# Reading an Interface: A Minibinder Against a Bacteroidales GNAT Acetyltransferase

Target, a GNAT family acetyltransferase from Bacteroidales (possibly one domain of it): MYPIKLQKTGMLTIQKVTVADCELINKMAGEVFPATYKEILSPEQLDYMMDWMYAPENIRKQMEEEGHVYFIAYKEGKPCGYVSVQQQEKDIFHLQKIYVLPHFQGSHCGSFLFKEAIKYIKEIHPEPCLMELNVNRNNKALQFYQHMGMRKLREGDFPIGNGYYMNDYIMGLDI

Starting binder, a 76-residue minibinder: MEYALRSLSEEDRREFFRRARRFLRARREAKARGASLRELARILEAYFPPGKFQEASYALAREIDPALFRVLVGQH

## The site

GNAT enzymes transfer an acetyl group from acetyl-CoA to a substrate. The binder meets three kinds of surface on this one. The first is helical and rich in large side chains: the target's Tyr37, Tyr48, Met49, Trp52 and Met53. The second is formed by strands and is more polar, with Glu89, Gln96, Glu132, Asn134 and Asp168. The third is a set of loops, including Ile40 and Leu41 at one end and Ile160, Asn162 and Asn167 at the other.

In the starting design, the binder's Phe17 sits against the target's Ile40, Leu41 and Met49, while its Leu24 meets Trp52. Its Arg62 forms a salt bridge with Asp168, and its Glu55 hydrogen-bonds to Asn167. Both the structures and the binding effects described here are inferred by computation; none has been observed in an experiment.

Each round applies its mutations to the parent sequence, meaning the best design so far. Try to guess each result from the mutations alone.

## Round 1: arginine 27 to methionine, phenylalanine 69 to methionine

With both mutations in place, predicted binding is essentially unchanged. Arg27, on helix 2, has only a slight contact with the target's Asn58, and Met27 has no lasting one. Phe69, on helix 5, rests on the target's Met166; Met69 touches Trp52 instead, in a different pose. Methionine is also hydrophobic, which may be why the swap at 69 is tolerated. The parent sequence stays as it was.

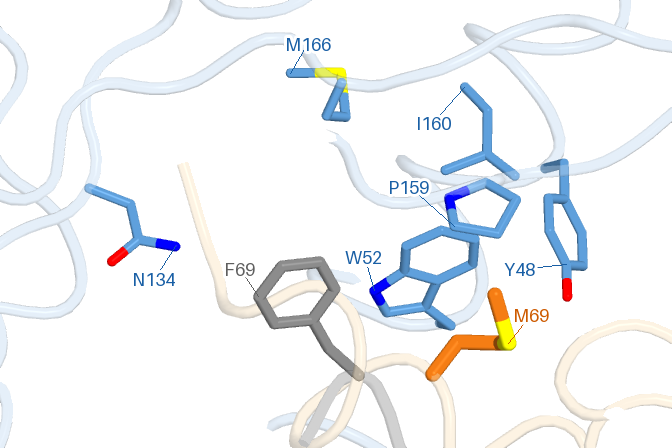
Phenylalanine 69 to methionine, with the old side chain in gray, the new one in orange and the target's Tyr48, Trp52, Asn134, Pro159, Ile160 and Met166 in blue. Only one of the repeated predictions is pictured each time, with dashes for its possible hydrogen bonds; the text counts only contacts that most of the models share.

## Round 2: arginine 21 to lysine, phenylalanine 69 to leucine

This pair also leaves predicted binding about where it was. On helix 2, Arg21 lies against the target's Tyr48, and Lys21 does the same with its positive charge kept. Leu69 still reaches Met166, as Phe69 does. Both changes are chemically mild, which fits the result. The pose shifts a little: the binder's Phe17 gains Gln45 and Trp52, while its Tyr3 loses a hydrogen bond to Asn139. Neither mutation is carried forward.

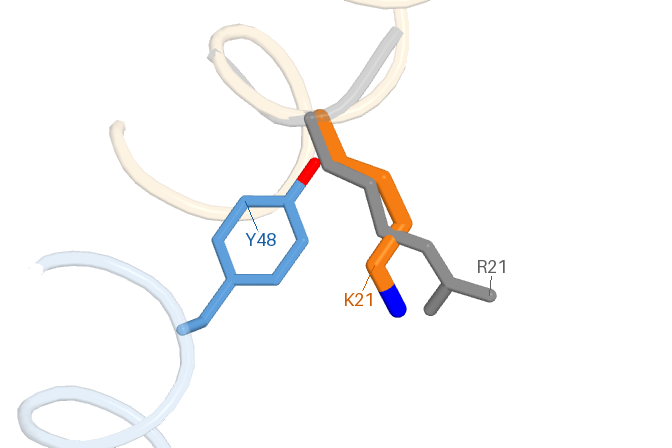
Arginine 21 to lysine beside the target's Tyr48, with the old binder laid onto the new pose.

## Round 3: arginine 13 to methionine, isoleucine 64 to tyrosine

The double mutant is predicted to bind much worse. In the parent sequence, Arg13 on helix 2 touches the target's Ile40. Ile64 on helix 4 sits against Met53, and its backbone hydrogen-bonds to Gln62. The model of the mutant is too uncertain for its new contacts to be read. Tyrosine is bulkier than isoleucine and carries a polar hydroxyl, so it may fit poorly at 64, but the two mutations were not separated. The parent sequence is kept.

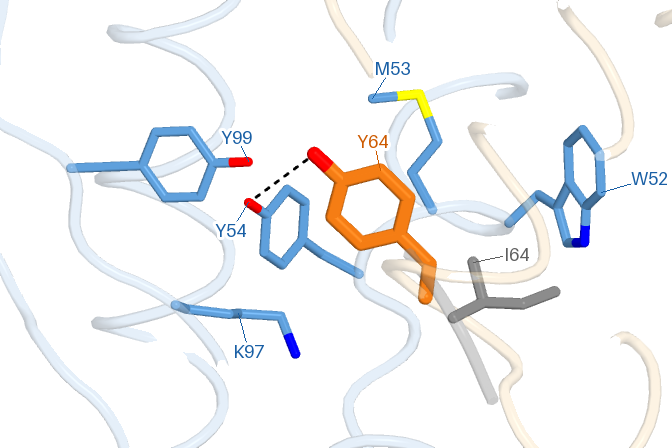
Isoleucine 64 to tyrosine, with the target's Trp52, Met53, Tyr54, Lys97 and Tyr99.

## Round 4: leucine 60 to arginine, phenylalanine 69 to leucine

Predicted binding is weaker with these two mutations. Leu60, on helix 4, meets the target's Met53; Arg60 lies against Trp52 instead. Leu69 loses its hold on Met166, and elsewhere the binder's Pro50 loses Asn162. Leucine at 69 made no difference in its earlier pairing, which points towards position 60, though it doesn't prove the case. A likely reason is that a charged side chain suits this greasy spot less well than leucine. The parent sequence carries on unaltered.

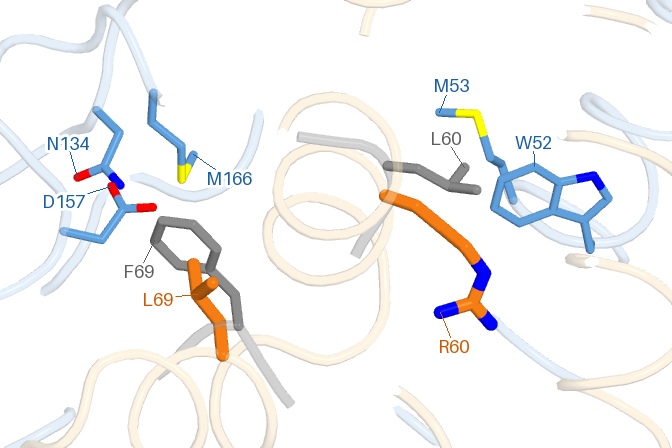
Phenylalanine 69 to leucine and leucine 60 to arginine, with the target's Trp52, Met53, Asn134, Asp157 and Met166.

## Round 5: glutamate 55 to isoleucine, leucine 60 to lysine

Here predicted binding is sharply reduced. Glu55, on helix 4, touches the target's Met166 and Asn167, and its side chain hydrogen-bonds to both the side chain and the backbone of Asn167. Isoleucine cannot form those side-chain hydrogen bonds. Lys60 replaces a leucine that rests on Met53, again putting a charge where a hydrophobic group sat. Either change could contribute, and no reliable pose emerges to show how. Both are dropped.

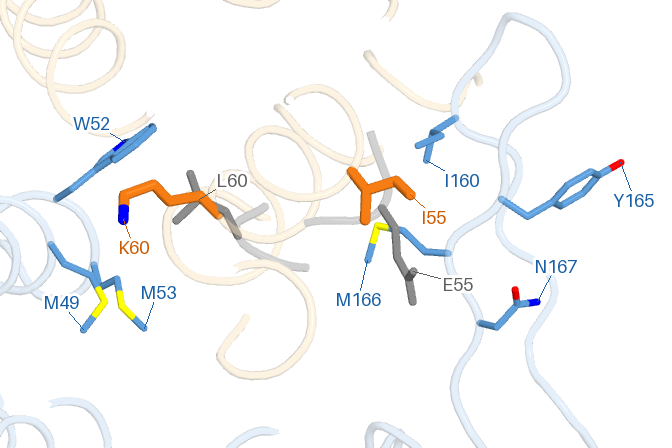
Glutamate 55 to isoleucine and leucine 60 to lysine, with the target's Met49, Trp52, Met53, Ile160, Tyr165, Met166 and Asn167.

## Round 6: tyrosine 3 to arginine, valine 73 to phenylalanine

Predicted binding is improved by this pair. Val73, on helix 5, has no lasting contact with the target, whereas Phe73 reaches Arg154, Glu155, Gly156, Phe158, Asp168 and Ile170. At position 3, on helix 1, the change runs the other way: Tyr3 touches Asn136, Asn138 and Asn139, while Arg3 only grazes Asn136. The contacts suggest that the larger, aromatic side chain at 73 helps, but the pair was tested together. Arg3 and Phe73 both enter the parent sequence.

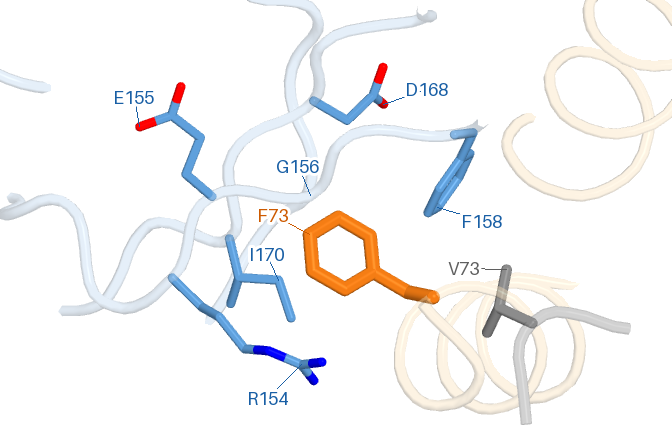
Valine 73 to phenylalanine, with the target's Arg154, Glu155, Gly156, Phe158, Asp168 and Ile170.

## Round 7: phenylalanine 17 to tryptophan, arginine 70 to threonine

This variant is predicted to bind far worse than its parent. Phe17, on helix 2, nestles among the target's Leu41, Gln45, Tyr48 and Trp52; Trp17 keeps no lasting contact. Arg70, on helix 5, forms salt bridges with Glu89 and Glu132, which uncharged threonine cannot do. The pose is also different, so the losses can't be divided between the two positions. Phe17 and Arg70 remain in the parent sequence.

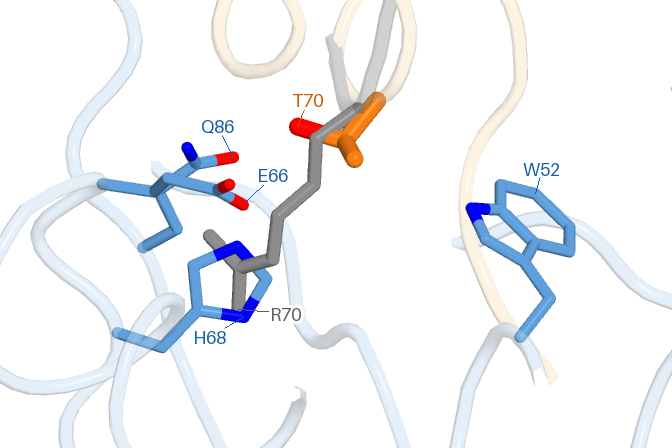
Arginine 70 to threonine, with the target's Trp52, Glu66, His68 and Gln86 and the old binder laid onto the new pose.

## Round 8: leucine 5 to isoleucine, alanine 20 to phenylalanine

Together these mutations make predicted binding weaker. Leu5, on helix 1, sits against the target's Tyr37 and Leu41; Ile5 makes only light contact with Tyr37, Ile40, Leu41 and Met49. Position 20, on helix 2, meets Trp52 before and after. The binder's Arg6 also loses its salt bridge with Glu39. Isoleucine is as greasy as leucine but differently shaped, so fit may be the issue at 5, although Phe20 could share the blame. The parent sequence stands.

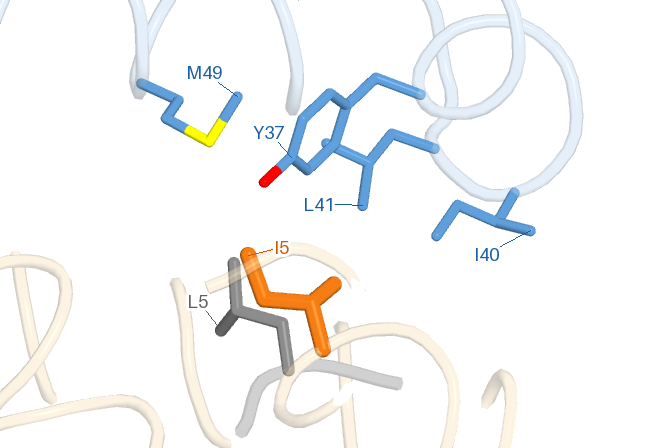
Leucine 5 to isoleucine, with the target's Tyr37, Ile40, Leu41 and Met49.

## Round 9: methionine 1 to phenylalanine, leucine 24 to isoleucine

The new pair is predicted to bind better. Met1, in the loop before helix 1, touches the target's Tyr37, while Phe1 turns to Met49 and Met53. On helix 2, position 24 rests on Trp52 with either side chain. The binder's Arg3 also gains a hydrogen bond to Asn136. An aromatic, hydrophobic residue suits the two methionines, a plausible source of the gain, but isoleucine 24 hasn't been ruled out as a contributor. Phe1 and Ile24 are carried forward.

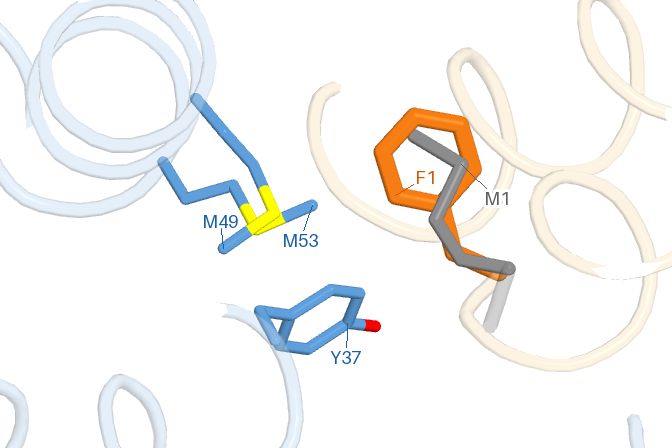
Methionine 1 to phenylalanine, with the target's Tyr37, Met49 and Met53.

## Round 10: glutamate 55 to lysine, isoleucine 64 to tryptophan

Predicted binding drops steeply in this round. Glu55, which touches the target's Ile160 in the current parent, becomes a lysine that only brushes Tyr165. Trp64 keeps Trp52 and Met53, and its side chain even adds a hydrogen bond to the backbone of Trp52. Around it, though, the binder's Arg70 loses its salt bridge with Glu89, and the Glu63 backbone loses a hydrogen bond to Gln96. The local contacts at 64 don't explain so large a fall; the bulk of tryptophan may disturb its surroundings. The parent sequence does not change.

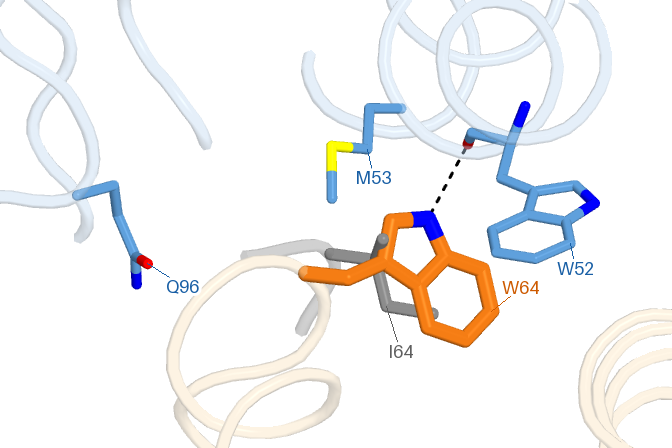
Isoleucine 64 to tryptophan, with the target's Trp52, Met53 and Gln96.

## Round 11: alanine 59 to arginine, phenylalanine 73 to valine

With this combination, predicted binding is reduced. Arg59, on helix 4, looks promising by itself: it reaches the target's Met166 and forms a salt bridge with Asp168. Val73, however, keeps only Phe158 and gives up Arg154, Gly156, Asp168 and Ile170. The smaller side chain covers less of the target, which may outweigh the new salt bridge. Phe73 stays, and Arg59 is not adopted.

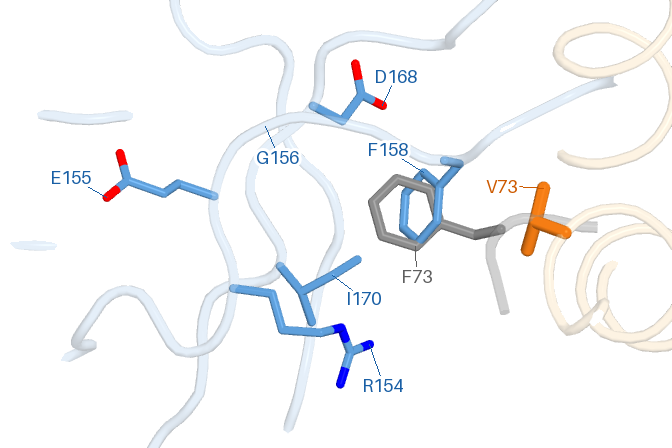
Phenylalanine 73 to valine, with the target's Arg154, Glu155, Gly156, Phe158, Asp168 and Ile170.

## Round 12: leucine 5 to tyrosine, arginine 62 to methionine

The result is a much weaker predicted binder. Leu5 normally meets the target's Tyr37 and Leu41. Arg62, on helix 4, touches Asn134 and forms a salt bridge with Asp168, an attraction that uncharged methionine cannot replace. No dependable pose is available for the mutant, so the share owed to each position is unknown. The parent sequence keeps Leu5 and Arg62.

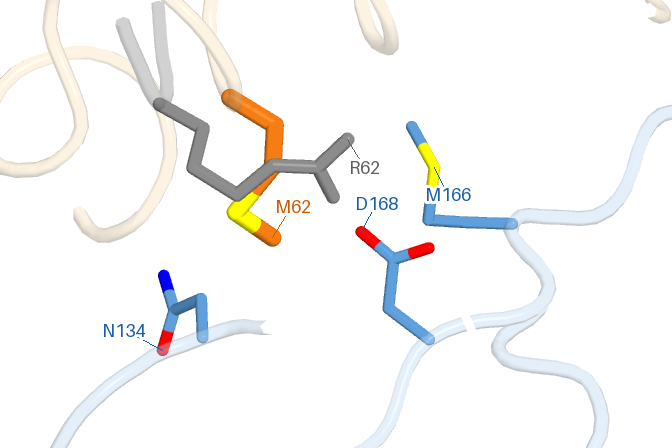
Arginine 62 to methionine, with the target's Asn134, Met166 and Asp168.

## Round 13: arginine 6 to leucine, phenylalanine 69 to arginine

Again the two mutations bring a large loss in predicted binding. Arg6, on helix 1, forms a salt bridge with the target's Glu39 and touches Ile40; Leu6 keeps only Ile40. Phe69 meets Asn134 and Met166, and Arg69 keeps only Asn134. One change removes a useful charge and the other puts a charge in a hydrophobic position, so both could plausibly hurt. The parent sequence is retained.

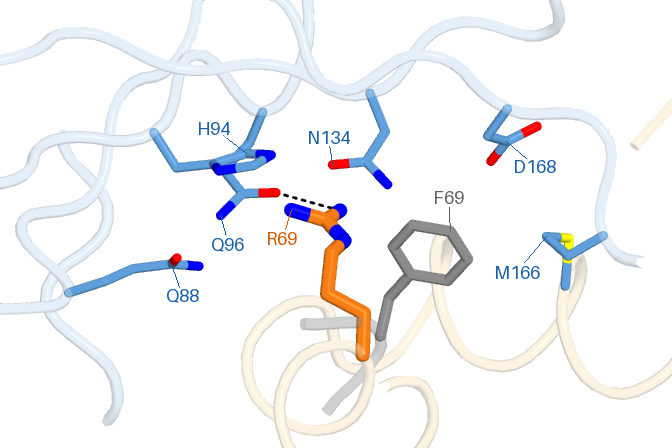
Phenylalanine 69 to arginine, with the target's Gln88, His94, Gln96, Asn134, Met166 and Asp168.

## Round 14: arginine 3 to tyrosine, glutamine 54 to lysine

This time the mutant is predicted to bind better than its parent. Arg3 has a single hydrogen bond to the target's Asn136, whereas Tyr3 spreads over Asn136, Asn138 and Asn139. Position 54, on helix 4, touches Ile160 before and after. Nearby, the binder's Glu55 regains a hydrogen bond to Asn167, although it also sits close to Asp168, which has the same charge. Tyrosine's broader contact may help, but the gain belongs to the pair. Tyr3 and Lys54 join the parent sequence.

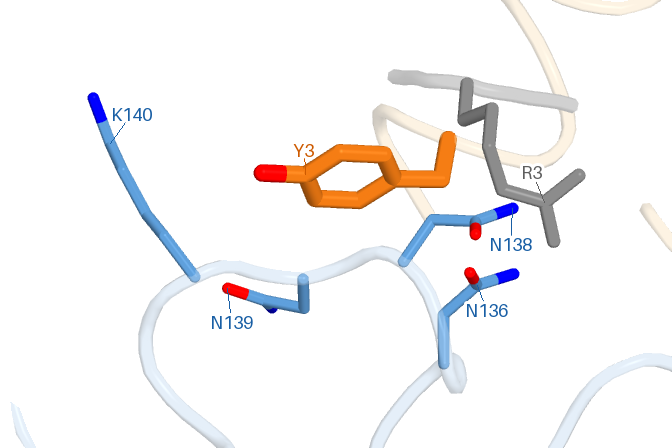
Arginine 3 to tyrosine, with the target's Asn136, Asn138, Asn139 and Lys140.

## Round 15: isoleucine 64 to leucine, alanine 67 to arginine

For this pair, predicted binding is worse. Leu64 still rests on the target's Trp52, but the backbone hydrogen bond to Gln62 is gone. Arg67, on helix 5, gains side-chain hydrogen bonds to the backbones of Glu66 and Gln87. Against that, the binder's Gly51 loses its backbone link to Ile160, and Glu55 loses its hydrogen bond to Asn167. New contacts in one place seem to cost others elsewhere. Ile64 and Ala67 remain.

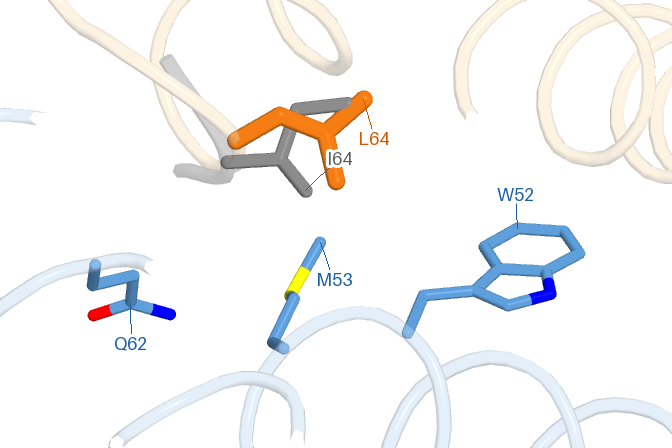
Isoleucine 64 to leucine, with the target's Trp52, Met53 and Gln62.

## Round 16: tyrosine 3 to valine, phenylalanine 73 to tyrosine

The last pair also reduces predicted binding. Val3 still touches the target's Asn136 and Asn138 but loses Asn139. Tyr73 keeps Arg154 and Ile170 and gains Met166, yet gives up Gly156 and Phe158, along with a backbone hydrogen bond to Arg154. Tyrosine's added hydroxyl may be unwelcome where phenylalanine meets a hydrophobic surface. The parent sequence is left as it was.

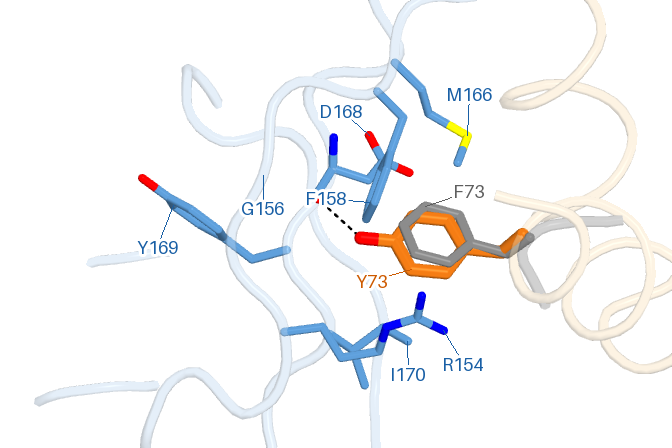
Phenylalanine 73 to tyrosine, with the target's Arg154, Gly156, Phe158, Met166, Asp168, Tyr169 and Ile170.

## The final design

The best design is the parent sequence set in round 14. It differs from the start by Phe1, Ile24, Lys54 and Phe73, with position 3 back at its original tyrosine. It is predicted to bind far better than the starting design.

Final binder: FEYALRSLSEEDRREFFRRARRFIRARREAKARGASLRELARILEAYFPPGKFKEASYALAREIDPALFRVLFGQH

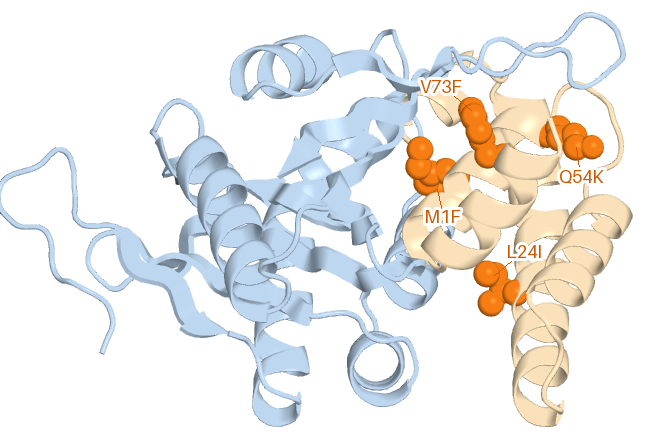
The whole final complex, with the target in pale blue, the binder in pale orange and the side chains that differ from the start as orange spheres.

## What this target wants from a binder

The predictions favor a hydrophobic face against the target's helices. Phe1 meets Met49 and Met53, Leu5 meets Tyr37 and Leu41, and Phe17 sits among Leu41, Gln45, Tyr48 and Trp52. Ile24, Leu60 and Ile64 all contact Trp52. Position 64 looks strict: tyrosine, tryptophan and leucine all did worse, though each had a partner mutation. Leucine is likewise the best residue tried at 5.

Position 73 has the most consistent record. Phenylalanine arrived with a gain, and both valine and tyrosine came with losses, so a large, nonpolar aromatic is favored there. Position 69 is more forgiving of hydrophobic residues, but arginine came with a large loss.

Charge matters around this core. Arg6 pairs with Glu39, and Arg70 with Glu89 and Glu132. Arg62 touches Asn134 and, in some of the models, pairs with Asp168. Glu55 is best kept for Asn167. Tyrosine at 3 suits the asparagine cluster, although arginine also appeared in an improved pair, so that preference is tentative.

What the predictions advise against is charge at 60 or 69, extra bulk at 17 or 64, and the loss of the arginines that face acidic residues. They also warn against judging a mutation by its new contacts alone: Arg59 and Arg67 both gained some, in pairs that were predicted to bind worse. Since every round changed two residues, testing the mutations singly would be the natural next step.